The target is a bacterial STAS domain-containing protein: MTLSIVKRDQWLHFTGVLNRDTLMLYSPFTLLNDASGEIRFNLAELTAIDTAGLAWLLQQLAQAKQRGVVIALCNVPKQLLSLADVTAVRPLLPISD

The starting design is a 63-residue minibinder: MKKPKYFKAKLTIEKLKNNEKKLKILFKYYDEDGKLFSEDTVSLTYESSKEVSLVVDFDFKKN

Folding the sequences together gives this model.
């Protein structure tokens, strides 16, 4: 399984699996280094996510907040919502649409 | 930051006053010799009426 994250304009497009095994492909994560304004995460092509993937997303949200970058999560998969519910962090997710 | 051989994260949720909760995530990054060379801590407070308090550890490795 693999993970692809591509930045185009003010979007990050996620494809594949976001979990403890694939996150090493994007460590260190550099695609938000020059970001400003509002960045939208398109999660429509995520096929799986685990708790490690959720923790990583929360890290990106917190780091962006420190820099004044606003993140919106679009097309949030059901699996991510379930993980966020059971860990009680759903209110931290900036879900759009 | 240089590319880590692996990293570990610890996610902690603790209950504060009322329905306020604190999420804390500590990331630790390790090199080829197993030496810690970088840390990142993020902390967020939020409201949730869900009765949960948890500590979760996980590892990130290149396969």
């Amino acid at each position: 399984m693999t993970l692809s994250i591509v930045k185009r304009d003010q979007w990050l497009h996620f494809t594949g699996v976001l979990n403890r095994d694939t996150l090493m492909l994007y460590s260190p994560f550099t695609l938000l280094n020059d970001a400003s304004g509002e960045i939208r995460f398109n999660l429509a092509e995520l096929t799986a996510i685990d708790t490690a993937g959720l923790a990583w997303l929360l890290q990106q949200l917190a780091q962006a907040k420190q820099r004044g970058v606003v993140i919106a999560l679009c097309n949030v998969p059901k699996q991510l919502l379930s993980l966020a519910d059971v860990t009680a962090v759903r209110p931290l997710l900036p879900i759009s649409d | 930051m240089k590319k880590p051989k692996y990293f570990k994260a610890k996610l902690t949720i603790e209950k504060l006053k009322n329905n306020e909760k604190k999420l804390k995530i500590l990331f630790k990054y390790y090199d080829e010799d197993g030496k810690l060379f970088s840390e990142d801590t993020v902390s967020l407070t939020y409201e949730s009426s869900k009765e949960v308090s948890l500590v979760v550890d996980f590892d990130f490795k290149k396969n």

The binder lays four strands across a mostly helical site. The target offers nonpolar side chains around Met24, Ala55 and Leu58, and from Ala88 to Leu92, alongside polar Gln59 and Gln63. All structures and binding effects here are computed predictions, not experimental findings. Each variant modifies the working design, the best so far.

## Variant 1

Thr45Lys+Lys50Phe is predicted to keep the starting affinity and is not adopted. Loop residue 50 loses its hydrogen bond to the target's Asp85 backbone and its packing, suggesting that both are dispensable. Lys45, in strand 3, only grazes target Leu92.

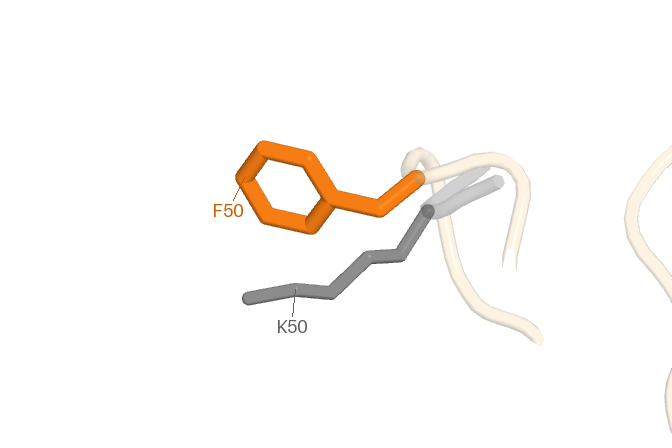
Lys50Phe, with the old binder overlaid on the new pose, shows the old side chain gray and the new orange; target residues, blue elsewhere, are too distant to draw. The close-ups each come from a single predicted structure, whose polar contacts are dashed; some don't hold up in repeat predictions, and the text doesn't count them.

## Variant 2

For Leu11Pro+Leu44Ser, the predicted effect on binding is unfavorable. Ser44, in strand 3, keeps target Leu92 but loses Ala62. Pro11 gives up a light touch on target Ala55 and, lacking a backbone NH, may disturb strand 1.

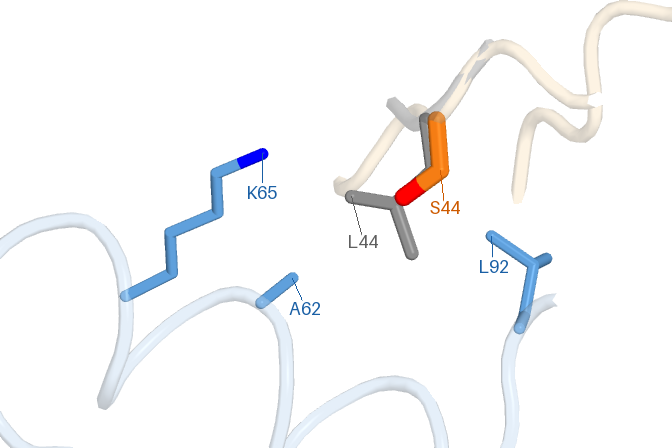
Leu44Ser is shown with target Ala62, Lys65 and Leu92.

## Variant 3

In silico, affinity declines sharply with Tyr46Arg+Phe58Tyr, and no reliable pose emerges. Originally, Tyr46 in strand 3 covers target Ala88, Val89, Pro91 and Leu92, while Phe58 in strand 4 meets target Ala52 and Ala55. These nonpolar surfaces may accommodate a charge or hydroxyl poorly.

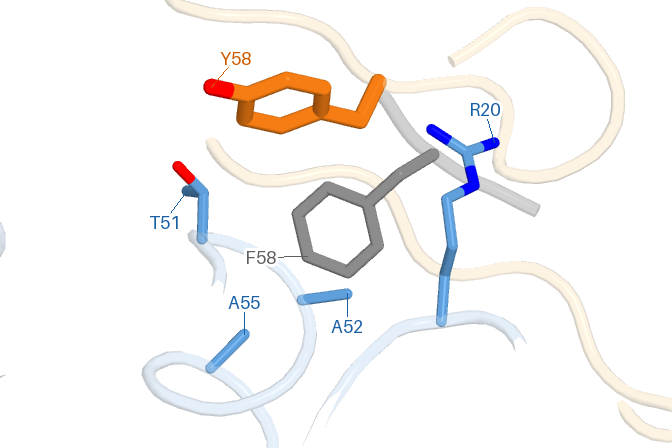
Phe58Tyr is overlaid on the earlier pose beside target Arg20, Thr51, Ala52 and Ala55.

## Variant 4

Leu11Lys+Tyr46Ala is expected to lose much affinity. The binder cannot be placed confidently, but removing the broad ring at 46 or introducing charge near target Ala55 could be responsible.

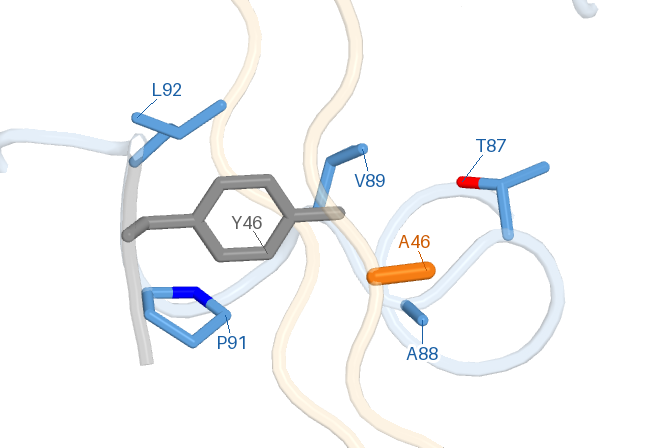
Tyr46Ala is overlaid on the earlier pose beside target Ala88, Val89, Pro91 and Leu92.

## Variant 5

The computed binding call for Ile13Ser+Leu23Lys is strongly unfavorable, with an uncertain pose. Binder Ile13 (strand 1) ordinarily rests on target Val89, and binder Leu23 (strand 2) on target Leu58 and Leu92. Polar replacements probably suit this hydrophobic patch badly.

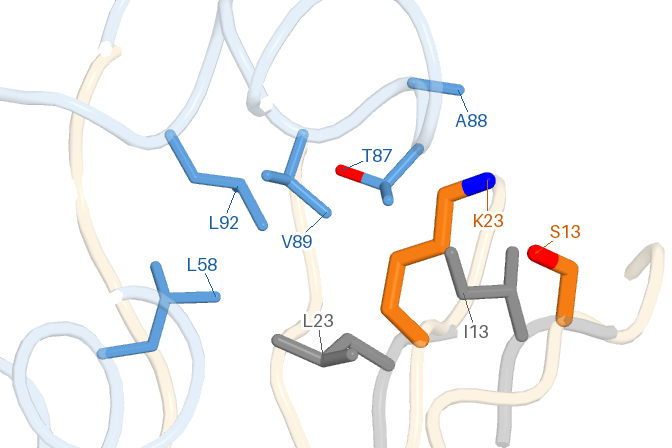
Ile13Ser+Leu23Lys is shown with target Leu58, Val89 and Leu92.

## Variant 6

Modelled affinity improves greatly with Ile25Val+Phe60Ser, which becomes the working design. Val25, in strand 2, keeps target Ala55 but releases Leu58. Loop residue Phe60 touches target Arg20, Leu23, Met24 and Ala52, whereas serine retains only Met24. Binder Phe7 now reaches target Arg20 and Leu23, so shedding bulk may let the sheet settle better, although neither swap is isolated.

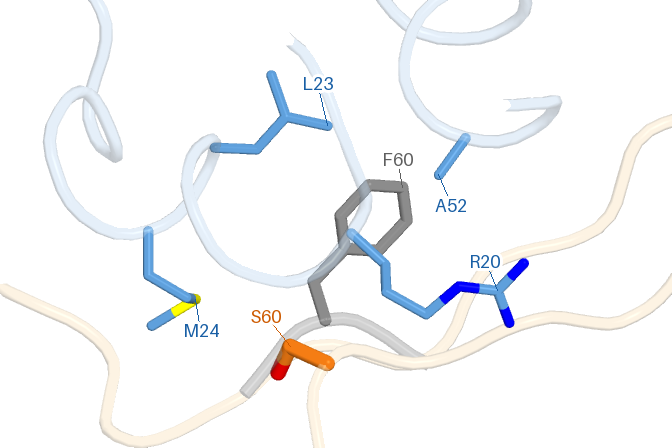
Phe60Ser is shown with target Arg20, Leu23, Met24 and Ala52.

## Variant 7

Leu23Ala+Val56Ile is predicted to gain affinity, and both swaps are carried forward. Binder Ala23 leaves target Leu58 and only brushes Val89 and Leu92, while binder Val25 takes up the Leu58 contact. In strand 4, the larger Ile56 firms up a marginal contact with target Thr51, and the binder's Lys61 backbone gains a hydrogen bond to target Asp21. Redistributing nonpolar bulk may improve the fit.

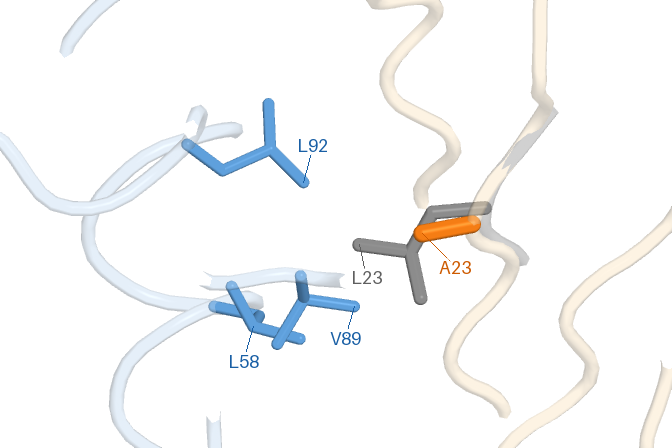
Leu23Ala is shown with target Leu58, Val89 and Leu92.

## Variant 8

The binding prediction for Phe7Tyr+Leu11Phe is strongly unfavorable, with no dependable pose. Both swaps enlarge strand 1 residues. The hydroxyl may upset Phe7's fit against target Arg20, Leu23 and Met24, or Phe11 may crowd target Thr51, Leu58 and Thr87, which leucine only skims.

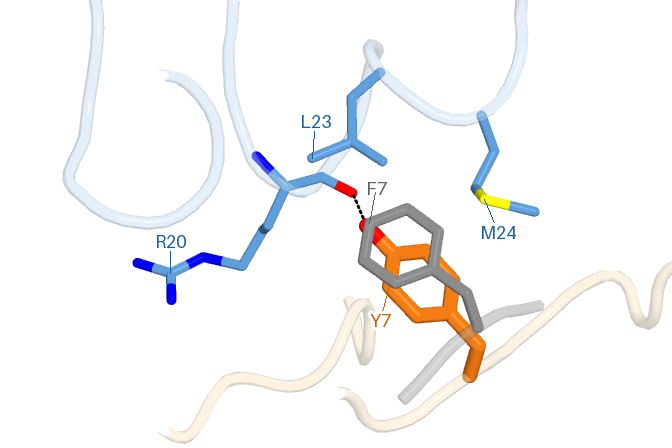
Phe7Tyr is shown with target Arg20, Leu23 and Met24.

## Variant 9

In silico, the affinity of Thr41Lys+Tyr46Phe is on par with the working design, which stays. Position 41, in strand 3, makes no lasting contact either way. Phe46 preserves the ring's packing but loses the hydrogen bond to the target's Ala88 backbone, suggesting that the ring matters more than the hydroxyl.

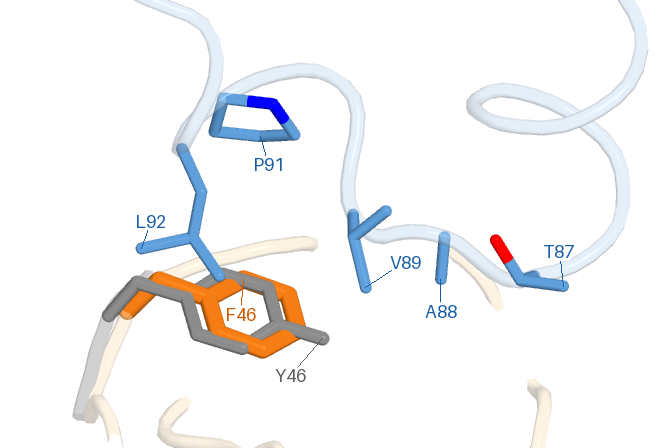
Tyr46Phe is shown with target Ala88, Val89, Pro91 and Leu92.

## Variant 10

Val52Ala+Ser60Phe is expected to lose considerable affinity. Loop residue 52 loosens against target Ala88. Phe60 regains its former contacts, but binder Phe7 loses target Arg20 and binder Lys61 loses target Asp21. This supports a cost for bulk at 60, though Ala52 may contribute.

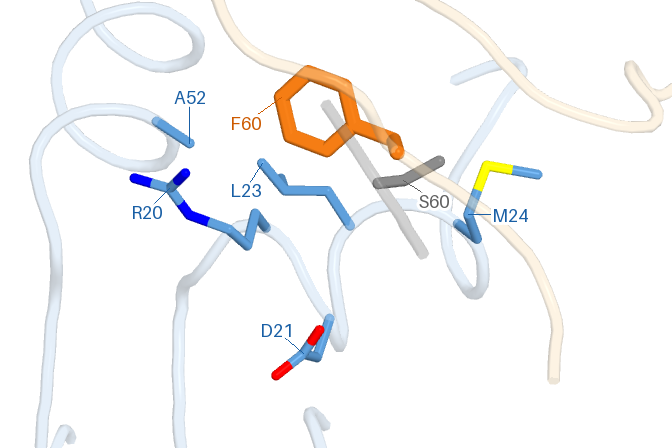
Ser60Phe is shown with target Arg20, Asp21, Leu23, Met24 and Ala52.

## Variant 11

For Glu47Gly+Ser60Asp, the modelled effect on binding is highly unfavorable. Gly47 loses a faint contact with target Pro91, and Asp60 leaves target Met24. Glycine may loosen strand 3, and aspartate may be repelled by target Asp21.

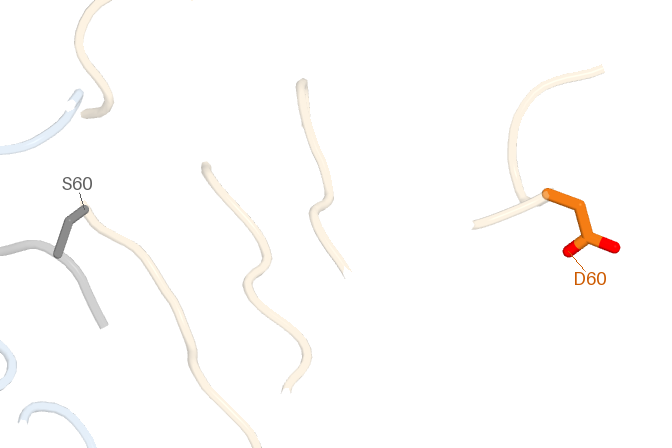
Ser60Asp is shown with the old binder overlaid on the new pose and no target residue in range.

## Variant 12

Computed affinity falls steeply with Ile13His+Tyr46Leu. His13 trades packing against target Val89 for a hydrogen bond to the target's Thr87 backbone. Leu46 holds target Pro91 and Leu92 but loses Ala88 and Val89. The new bond apparently cannot replace this nonpolar coverage.

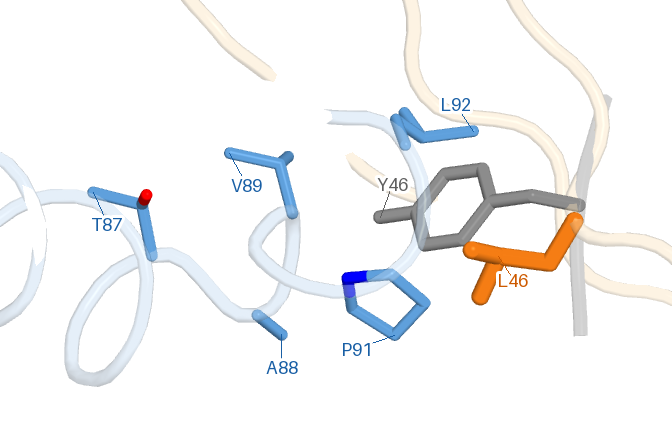
Tyr46Leu is shown with target Ala88, Val89, Pro91 and Leu92.

## Variant 13

Ile13Gly+Phe27Tyr is predicted to bind far more weakly, and its pose is unresolved. Glycine removes the side chain covering target Val89. Tyr27 adds a hydroxyl to the strand 2 ring that lies against target Ala55, Trp56 and Gln59. Either could be costly.

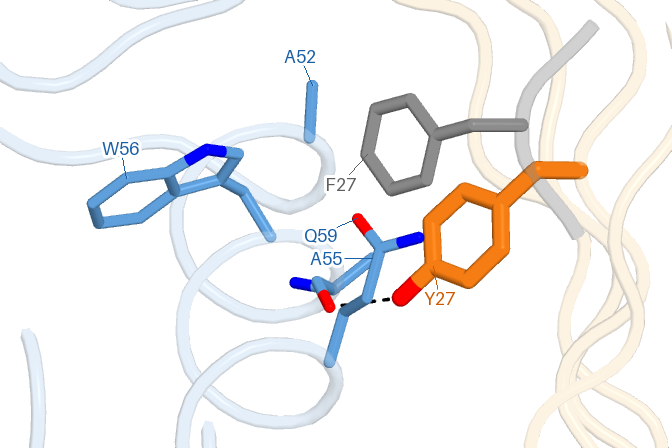
Phe27Tyr is shown with target Ala52, Ala55, Trp56 and Gln59.

## Variant 14

The computed binding call for Lys2Met+Tyr6Phe is neutral, leaving the working design unchanged. Before and after, loop residue 2 only grazes target Pro28 and strand 1 residue 6 target Met24, which probably explains their tolerance.

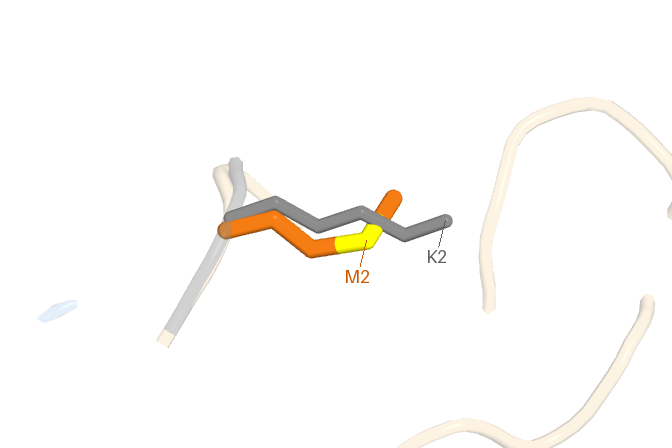
Lys2Met is shown with no target residue near enough to draw.

## Variant 15

In silico, affinity drops far below the working design's with Leu11Tyr+Tyr46Phe. Phe46 keeps its packing and is tolerated in variant 9, implicating Tyr11. Unlike the lightly touching leucine, tyrosine presses against target Leu54, Ala55, Leu58 and Thr87 and hydrogen-bonds to Thr87. These gains do not explain the decline; crowding might.

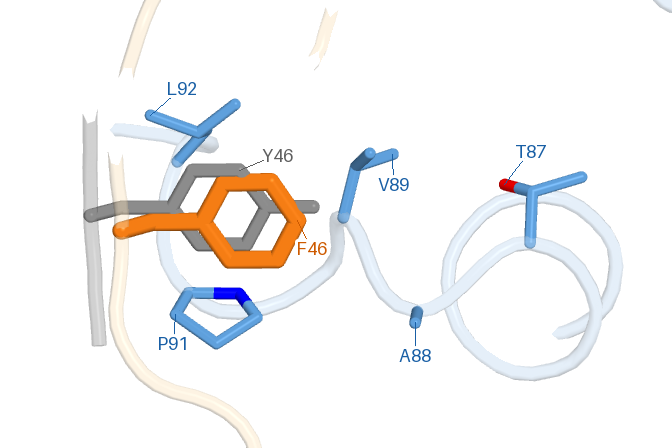
Tyr46Phe is shown with target Thr87, Ala88, Val89, Pro91 and Leu92.

## Variant 16

Asp40Ser+Val42Phe, both in strand 3, is expected to lose much affinity. Ser40 hydrogen-bonds to target Gln59 and Gln63, where aspartate merely brushes Gln59. However, Phe42 loses target Gln59 and keeps Ala62, which binder Leu44 no longer reaches. The ring may prop the strand away from the helix.

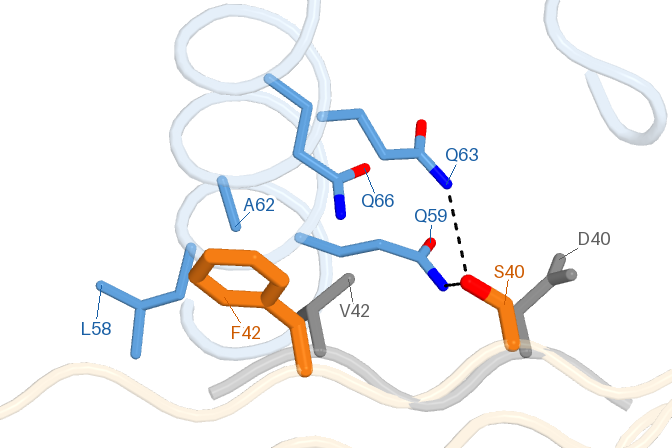
Asp40Ser+Val42Phe is shown with target Gln59, Ala62 and Gln63.

## Variant 17

For Phe27His+Leu44Val, the predicted binding effect is neutral, and neither swap is kept. His27 loses target Ala55 and Trp56 but adds a hydrogen bond to Gln59, while Val44 retains only target Leu92. That bond and new packing elsewhere may offset the losses.

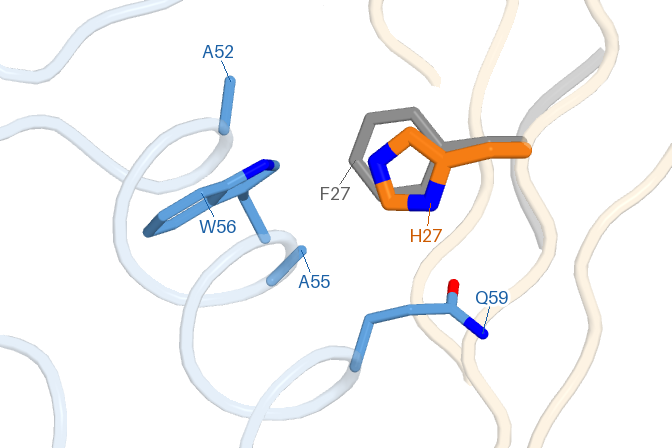
Phe27His is shown with target Ala52, Ala55, Trp56 and Gln59.

## Final design

The best design carries Leu23Ala+Ile25Val+Val56Ile+Phe60Ser and is predicted to bind far better than the start, through a confidently modelled interface: MKKPKYFKAKLTIEKLKNNEKKAKVLFKYYDEDGKLFSEDTVSLTYESSKEVSLVIDFDSKKN

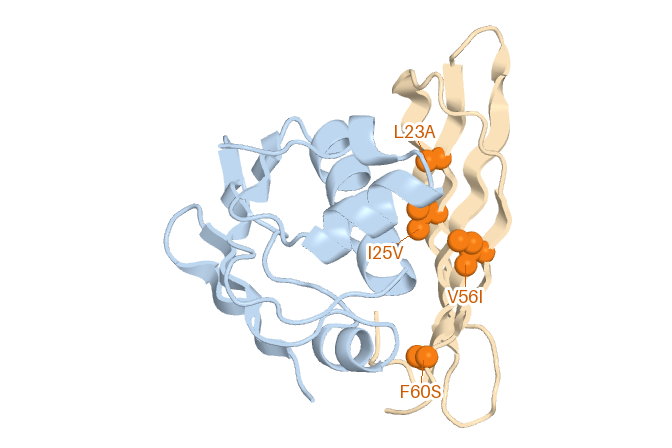
The final complex shows the target pale blue, the binder pale orange and the changed side chains as orange spheres.

The predictions favor a largely nonpolar binder face with carefully sized side chains, although paired swaps leave individual roles inferred. An aromatic ring at 46, tyrosine or phenylalanine, and Ile13 cover the target patch around Val89. Binder Val25, Phe27, Ile56 and Phe58 line the target helix from Thr51 to Gln59, binder Val42 and Leu44 meet target Ala62, and binder Phe7 covers target Arg20, Leu23 and Met24. Small, uncharged residues are favored at binder positions 23 and 60, while 2, 6, 41, 45 and 50 appear tolerant, as does the His27 and Val44 pairing.

The predictions disfavor variants with rings at 11 or 42, phenylalanine or aspartate at 60, tyrosine at 7, 27 or 58, charge against the nonpolar patches, or loss of Ile13 or the ring at 46. Extra hydrogen bonds to target Gln59 and Gln63 do not reliably improve predicted binding; fit appears to matter more.